Substitutions in an antibody Fv against an HPt domain-containing protein

The target was an HPt domain-containing protein from Pseudomonadota.

Target sequence: MNQSRIPTYDRDKLVELFGDDPRTLADVEREFLETAREAAREIKGTDDLTAIARAAHRLKGASGMIGALALRQIAEAVERAAKAEDLSTVRRLRELFDPEVHRVAEQAGVAVE

Starting Fv, numbered sequentially along each chain: VH: EVQLVESGGGLVKPGGSLKLSCTASGFTFSKYQMSWVRQTPEKRLEWVAFISRSGRGTYYPDTVKGRFTISRDNAENTLYLQMSSLKSEDTAIYYCARMHLVLFDYWGLGTTLTVSS VL: DIQMTQSPSSLSASLGGRVTITCKASQDISKSIAWYQHKPGKGPRLLIHYADDLEPGIPSRFSGSGSGRDYSFSISNLEPEDVATYYCLQLKKGMSFGAGTKLELK

Computed backbone of the complex, before any changes:
């Protein structure tokens, strides 16, 4: 059964803001993916819950800007768990980032790191 | 710290031309998209130009399309706005703005253009 | 073309008080709204995006809320440094700023 119903991101918003020039759109999409990959690496590379909360907040914000709502939901849940000092929940949830970042990269047509 | 310093504003007659500059420091300029945003005398804010990180992608609202050209020199950490066929409606404070995705996260202090007979 | 109707245009409030500024969009903008603070002689400063996400380093006495067409921005425990003009920005279709709200202290 298909578990995902949430769109990966809102490309129509980017076209409306910046026009439909493929190079311009690709630059914006790459910036998002760079931000998302960096935040995901930070969250997975430490058990420092303050650092995790800051990185998750950054990813939540970036995801909202581009309409990547599934990724935003994961980031929000990680931020909440980190602020609640719930490391076991953080460890479980942070494994969800790479598959979702990969789905965003596939929709954008941008190579995964 | 991020700094954006605009220059090149002044008084120009209608139909005239002027080029604005913005010097960036405190961050890797070539990694960021940039924009120009202006504030009219009525204190309204208007987005006027966008440029991609490489300088190859640009976008303009209809109000300035064909009259304004945004460009960048990544080696000199400088953003430009060439304005031509200026109208009185172009009178404004022009801000250089760094973009994070779709938002303006840092702005300069602005430079003033007055278009008047 | 999305119009943002920001109100009030100006307001005056006491130190330690609370103010609320509203922006109404001409159509649904799905929380694609940011709030900026602008002080004379400086560039605008981003406070909030996606309706209620506070930027890093912005005090929690700043807040945003809303959905659909109707959005609010509030400052609690007003301080002297909050004297500024505040703008909303929609990013759903193109970019449209509200007309601004000038905040002064009594």
């Amino acid at each position: 059964m298909n578990q995902s119903r949430i769109p990966t991101y809102d490309r129509d918003k980017l076209v409306e803001l910046f026009g439909d020039d493929p190079r311009t759109l690709a630059d914006v999409e790459r910036e998002f993916l760079e931000t998302a990959r960096e935040a995901a690496r930070e969250i997975k590379g430490t058990d420092d819950l303050t650092a995790i909360a800051r990185a998750a907040h950054r990813l939540k914000g970036a995801s909202g800007m581009i309409g990547a709502l599934a990724l935003r939901q994961i980031a929000e849940a990680v931020e909440r768990a980190a602020k609640a000092e719930d490391l076991s929940t953080v460890r479980r949830l942070r494994e969800l980032f790479d598959p979702e970042v990969h789905r965003v990269a596939e929709q954008a047509g941008v190579a995964v790191e | 710290e991020v700094q954006l310093v605009e220059s090149g504003g002044g008084l120009v007659k209608p139909g005239g031309s002027l080029k604005l500059s913005c010097t960036a420091s405190g961050f890797t300029f070539s990694k960021y998209q940039m924009s120009w945003v202006r504030q009219t005398p009525e204190k309204r804010l208007e987005w006027v130009a966008f440029i991609s990180r490489s300088g190859r992608g640009t976008y303009y609202p209809d109000t300035v399309k064909g009259r304004f050209t945004i460009s960048r020199d990544n080696a000199e950490n400088t953003l430009y706005l060439q304005m031509s066929s200026l109208k009185s409606e172009d009178t404004a404070i022009y801000y250089c703005a760094r973009m994070h995705l779709v938002l303006f996260d840092y702005w300069g202090l602005g430079t003033t253009l007055t278009v008047s007979s | 073309d999305i119009q943002m109707t920001q109100s009030p245009s100006s307001l005056s409030a006491s130190l330690g008080g609370r103010v609320t500024i509203t922006c109404k969009a001409s159509q649904d903008i799905s929380k694609s709204i940011a709030w900026y603070q602008h002080k004379p002689g400086k560039g605008p400063r981003l406070l909030i995006h996606y309706a209620d996400d506070l930027e890093p380093g912005i005090p929690s006495r700043f807040s945003g809320s809303g959905s659909g067409r109707d959005y609010s921005f509030s400052i609690s425990n007003l301080e002297p440094e909050d004297v500024a003009t505040y703008y909303c920005l929609q990013l759903k279709k193109g970019m449209s700023f509200g007309a601004g709200t000038k905040l002064e202290l009594k």

All structures and binding outcomes here were predicted by a model, and none was measured experimentally.

1. The first variant combined Q to Y at VH position 33, Y to W at VH position 59 and D to G at VL position 53. It ranked far lower than the starting design, which remained the running best. Both new rings lay against target F18, but VH Y33 lacked the glutamine's hydrogen bond to target E31, and VL G53 gave up salt bridges to target K60 and R72. These polar losses may have mattered, although no single substitution could be blamed.

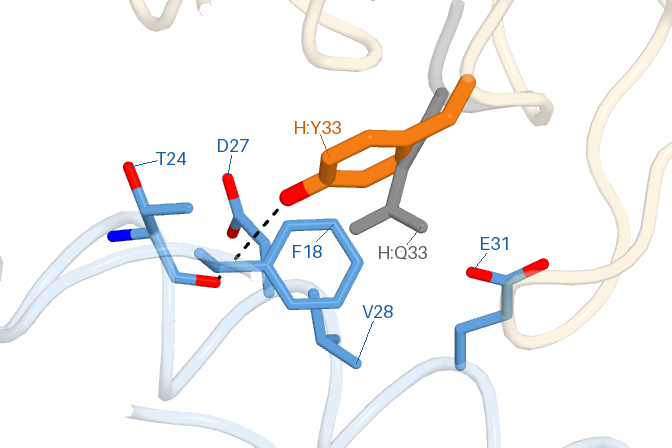
Q to Y at VH position 33, with the old side chain gray, the new one orange, and target F18, V28 and E31 among the blue residues. The close-ups each come from a single predicted structure, whose polar contacts are dashed; the text counts only contacts that most of the models share.

2. With Y to E at VH position 59, predicted binding was stronger, and this variant became the running best. The tyrosine had rested against target L17, F18 and G19, whereas the glutamate kept only the latter two. A hydrogen bond from VH S52 to target D27 and a salt bridge from VH R53 to target E34 also disappeared. The contacts did not explain the gain.

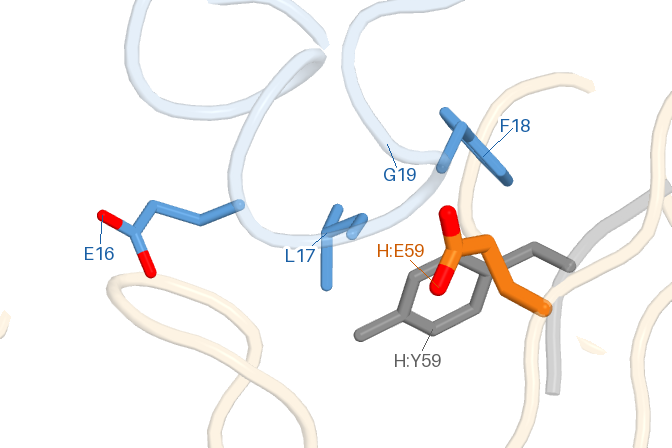
Y to E at VH position 59, beside target L17, F18 and G19.

3. Three VH substitutions came together: E to I at position 59, H to S at position 100 and L to F at position 103. Predicted binding was far weaker than for the running best. VH H100 and L103 had both leaned on target M65, but neither replacement held a stable contact. VH I59 met target F18 and T24, and the Fv shifted on the target. Poorer coverage of the methionine was a plausible cause, though the three effects could not be separated.

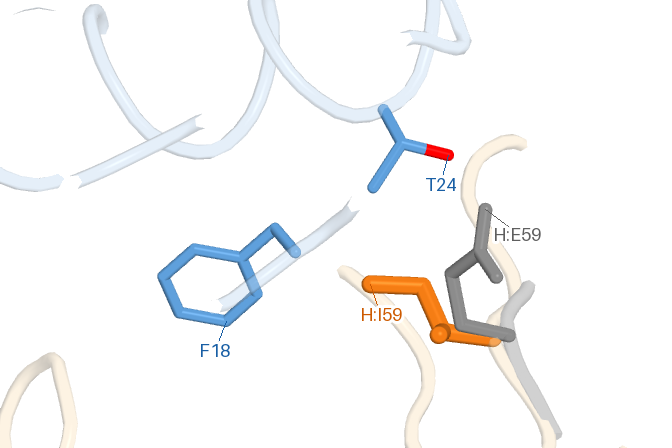
E to I at VH position 59, near target F18 and T24, with the old binder superimposed on the new pose.

4. The variant with K to Y at VL position 92 ranked lower than the running best. The lysine had formed a salt bridge with target D10, while the neutral tyrosine only grazed target D10 and K13. Losing that charge pair probably accounted for the decline, even though VH R53 recovered its salt bridge to target E34.

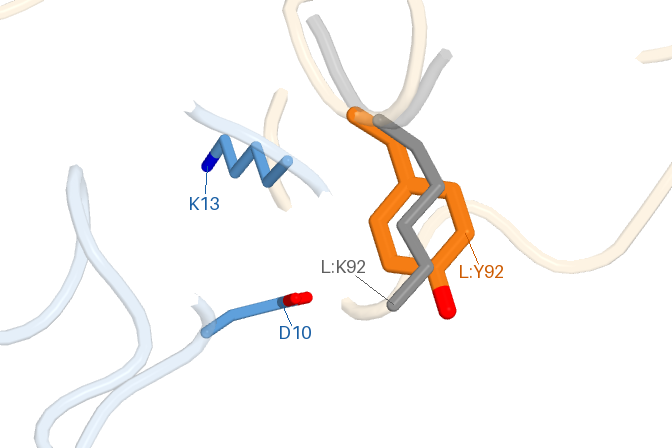
K to Y at VL position 92, with target D10 and K13.

5. L to N at VH position 101 ranked higher and was carried forward into the running best. The leucine had made nonpolar contacts with target E31, F32, A62 and M65. The asparagine stayed against target F32 and A62, preserved the backbone hydrogen bond to target E31, and added packing and a hydrogen bond with target T35. Its amide seemed to suit a site where a threonine hydroxyl bordered hydrophobic residues.

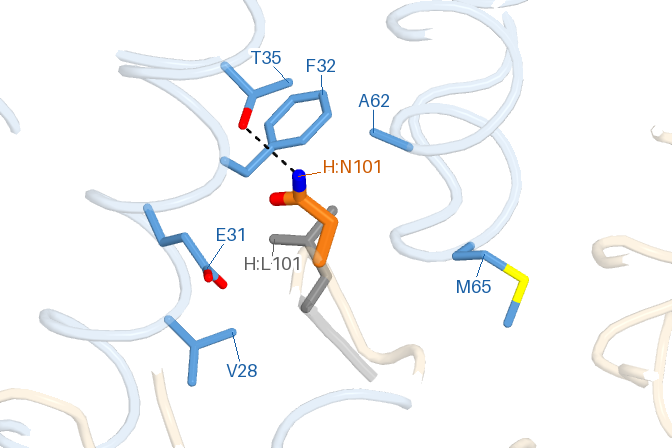
L to N at VH position 101, among target E31, F32, T35, A62 and M65.

6. E to Y at VH position 59 restored the starting residue, and predicted binding was weaker than for the running best. Either side chain lay against target F18 and G19, so local contacts offered little explanation. Farther away, VH H100 lost its hold on target E31 and T35, while VH R53 gained a salt bridge to target D27. Glutamate had now outranked tyrosine in two backgrounds.

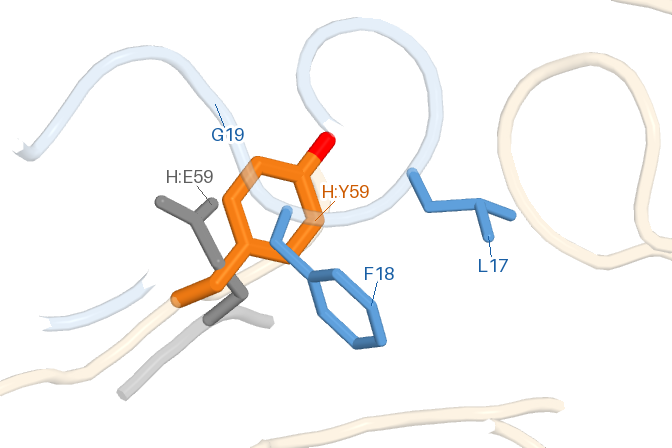
E to Y at VH position 59, beside target L17, F18 and G19.

7. After S to R at VL position 32, the variant ranked far lower than the running best. The serine had hydrogen-bonded to target K13. The arginine reached target K13 and M65, but brought its positive charge close to that of the lysine. Exchanging a hydrogen bond for repulsion was the likely penalty, and VH Q33 also lost its hydrogen bond to target E31.

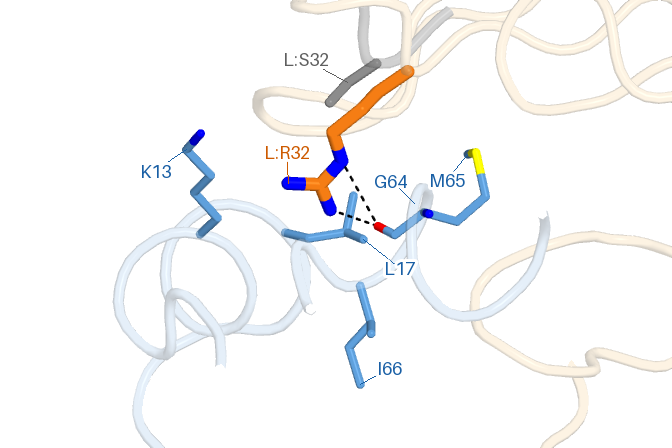
S to R at VL position 32, near target K13, L17 and M65.

8. L to I at VL position 91 made predicted binding far weaker, and the running best kept its leucine. Both isomers touched target M65, so the direct contact did not account for so large a drop. Branching closer to the backbone may have disturbed the neighboring loops: VH H100 drew away from target E31, and VH R56 approached the similarly charged target R23.

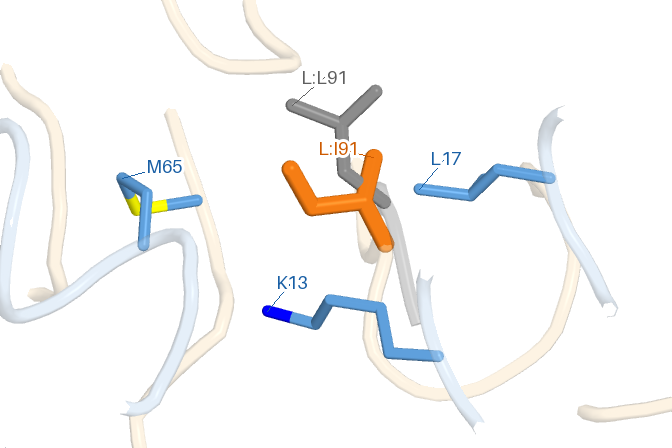
L to I at VL position 91, with target K13, L17 and M65.

9. This variant combined Q to H at VH position 33, S to Y at VL position 32 and D to N at VL position 53. It ranked higher and became the running best. Where the serine had bonded only to target K13, VL Y32 spread across target D10, K13, M65 and G67 and hydrogen-bonded to the aspartate. VH H33 preserved the hydrogen bond to target E31 and added contact with target D27. VL N53 traded two salt bridges for a hydrogen bond to target R72, which gained VL D52 as a charge partner. The tyrosine's broad reach may have helped, but the credit belonged to the set.

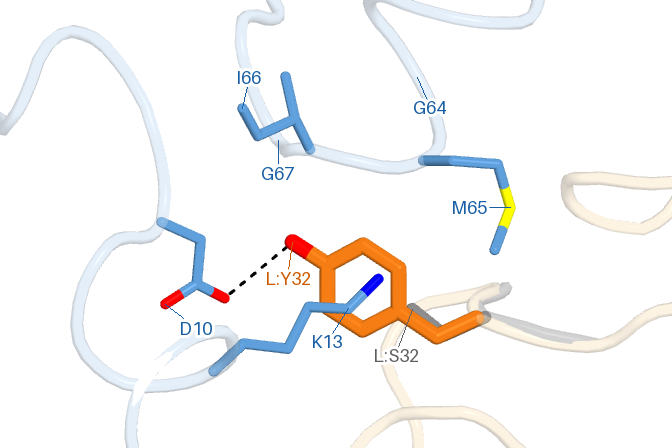
S to Y at VL position 32, among target D10, K13, M65 and G67.

10. K to R at VL position 93 left predicted binding about the same, and the running best stood. Each side chain rested against target E16, and nothing changed elsewhere. The site apparently accepted either long, positively charged residue.

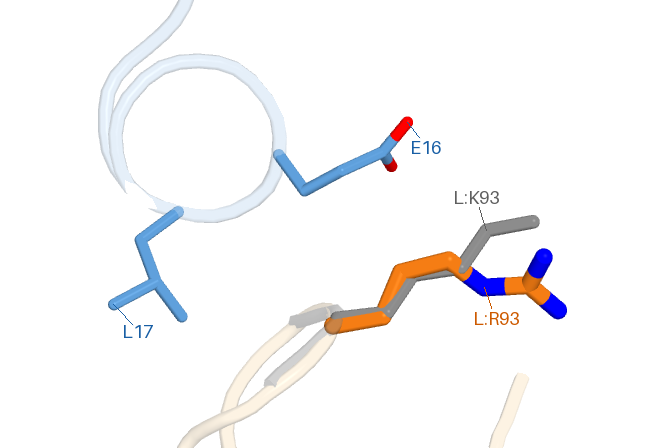
K to R at VL position 93, next to target E16 and L17.

11. The variant carrying D to N at VL position 52 ranked about level with the running best and was not adopted. The aspartate's salt bridge to target R72 gave way to a glancing contact from the neutral amide. This suggested that the charge pair contributed little, perhaps because VL Y50 and N53 also engaged that arginine.

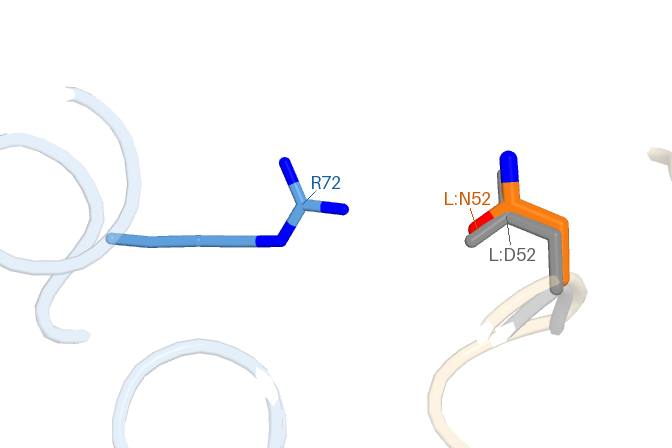
D to N at VL position 52, with target R72.

12. With Y to N at VL position 50, predicted binding was essentially unchanged, and the running best retained tyrosine. The ring had covered target G64, M65 and R72. The asparagine still touched the first two and formed hydrogen bonds to the target G64 backbone and to target R72, while VL N53 switched to target K60. Polar bonds appeared to compensate for the smaller surface.

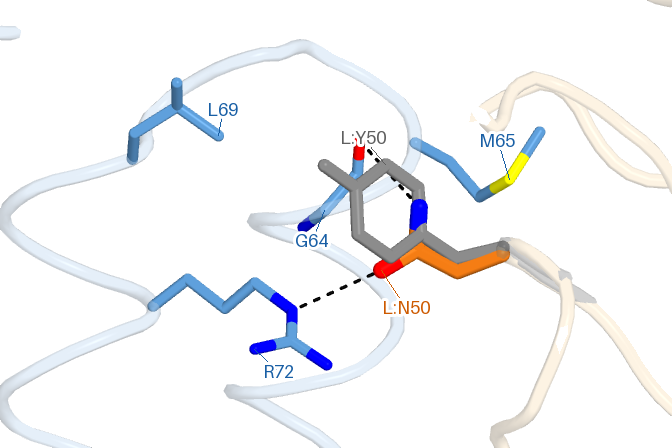
Y to N at VL position 50, near target G64, M65 and R72.

13. S to N at VH position 54 ranked alongside the running best and was not carried forward. Both residues hydrogen-bonded to target D27. The bonds from VH S52 to target D27 and from VH H33 to target E31 were lost without evident cost, implying that neither was indispensable here.

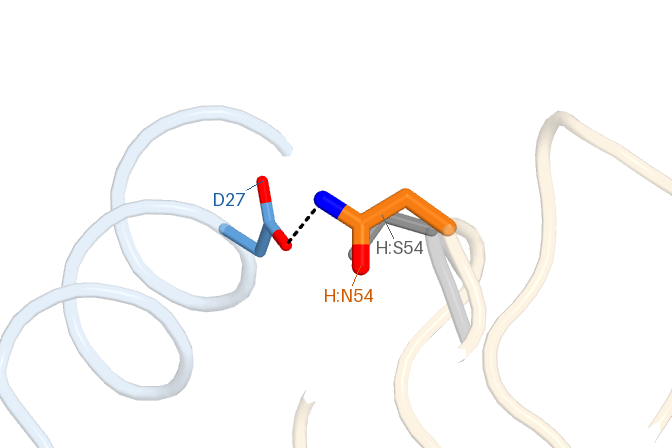
S to N at VH position 54, beside target D27.

14. Y to R at VL position 32 gave weaker predicted binding than the running best. The arginine stayed against target K13 and M65 and bonded to the methionine's backbone, but lacked the tyrosine's contacts with target D10 and G67. VL L91 also lost its backbone hydrogen bond to target K13. Arginine had now trailed both serine and tyrosine, consistent with a preference for a neutral hydroxyl-bearing residue beside the target lysine.

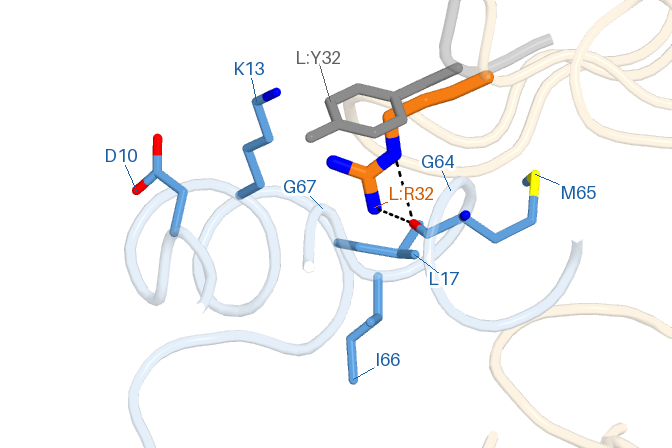
Y to R at VL position 32, among target D10, K13, M65 and G67.

15. K to G at VH position 31 and G to Y at VH position 57 were joined by Y to W at VL position 50. The variant ranked far lower than the running best. VH position 31 only brushed target E31 before and after. VH Y57 gained packing with target F18 and T24, VL W50 kept the tyrosine's partners, and each ring added a hydrogen bond to the target backbone. VH H33 and S52 lost their hydrogen bonds, but the same losses had been tolerated in variant 13, so the cause remained unclear.

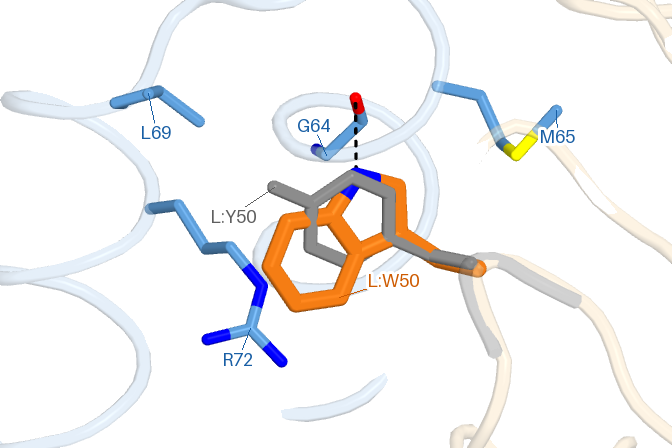
Y to W at VL position 50, near target G64, M65 and R72.

16. G to N at VL position 94 made no appreciable difference to predicted binding, and the running best was retained. Both residues merely skimmed target E16 and L17. The added amide found no firm partner, as might be expected at the rim of an interface.

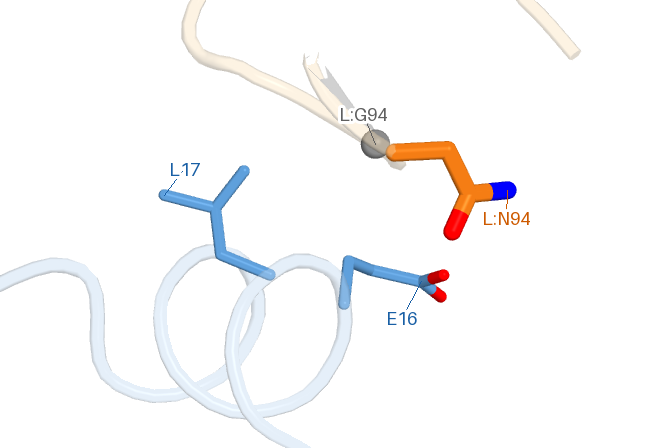
G to N at VL position 94, next to target E16 and L17.

17. V to Y at VH position 102 ranked lower than the running best. The valine had sat loosely near target K13, L14, L17, F18 and M65. The tyrosine pressed against target L14, F18, V28, M65 and I66 and hydrogen-bonded to the target V28 backbone. However, VH H100 lost its contacts with target E31 and T35, suggesting that the larger ring filled this space at the expense of its own loop's fit.

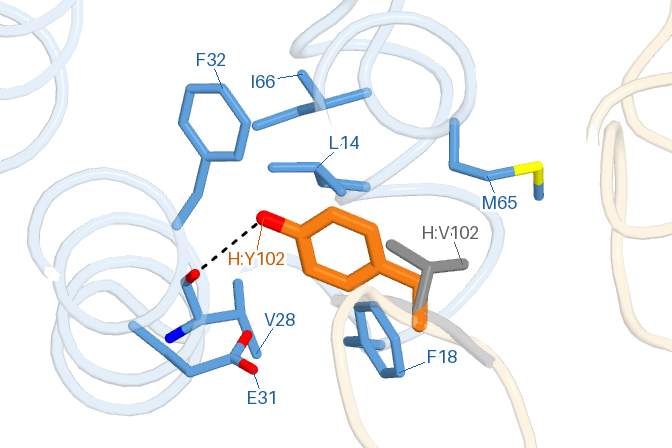
V to Y at VH position 102, among target L14, F18, V28, M65 and I66.

Variant 9 was the best overall, ranking far higher than the start, with a confidently predicted interface. It carried five new residues: VH H33, E59 and N101, and VL Y32 and N53.

Final Fv: VH: EVQLVESGGGLVKPGGSLKLSCTASGFTFSKYHMSWVRQTPEKRLEWVAFISRSGRGTEYPDTVKGRFTISRDNAENTLYLQMSSLKSEDTAIYYCARMHNVLFDYWGLGTTLTVSS VL: DIQMTQSPSSLSASLGGRVTITCKASQDISKYIAWYQHKPGKGPRLLIHYADNLEPGIPSRFSGSGSGRDYSFSISNLEPEDVATYYCLQLKKGMSFGAGTKLELK

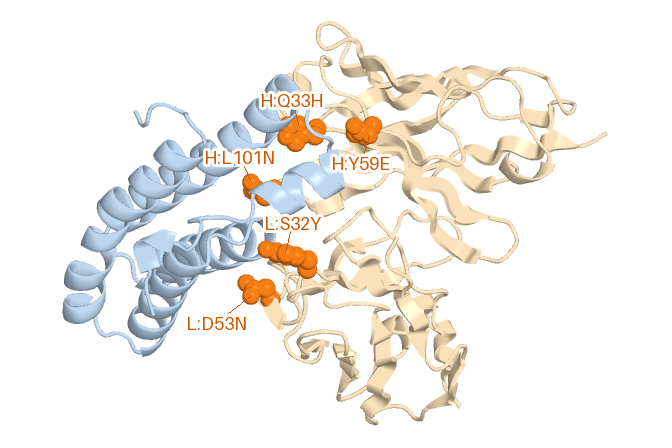
The whole final complex, with the target pale blue, the binder pale orange and side chains that differ from the start as orange spheres.

The predictions favored a binder that covered target F18 and M65 with hydrophobic side chains and met the surrounding polar residues with hydrogen bonds. VH F50, VH M99 and VL M95 lay against the phenylalanine, while VH L103, VL Y32 and VL L91 helped cover the methionine. VH H33, S52, R53, S54, H100 and N101 lined the target helix from D27 to T35.

Single substitutions supported glutamate over tyrosine at VH position 59, a small amide over leucine at VH position 101 and compact valine over tyrosine at VH position 102. In VL, they supported a neutral hydroxyl-bearing residue at position 32, leucine at position 91 and positively charged lysine at position 92. VH position 54 and VL positions 50, 52, 93 and 94 tolerated the single changes tried.

The predictions disfavored arginine at VL position 32 beside target K13, branching near the backbone at VL position 91, and the combination that pulled VH positions 100 and 103 off target M65. Larger rings and additional contacts did not by themselves bring stronger predicted binding.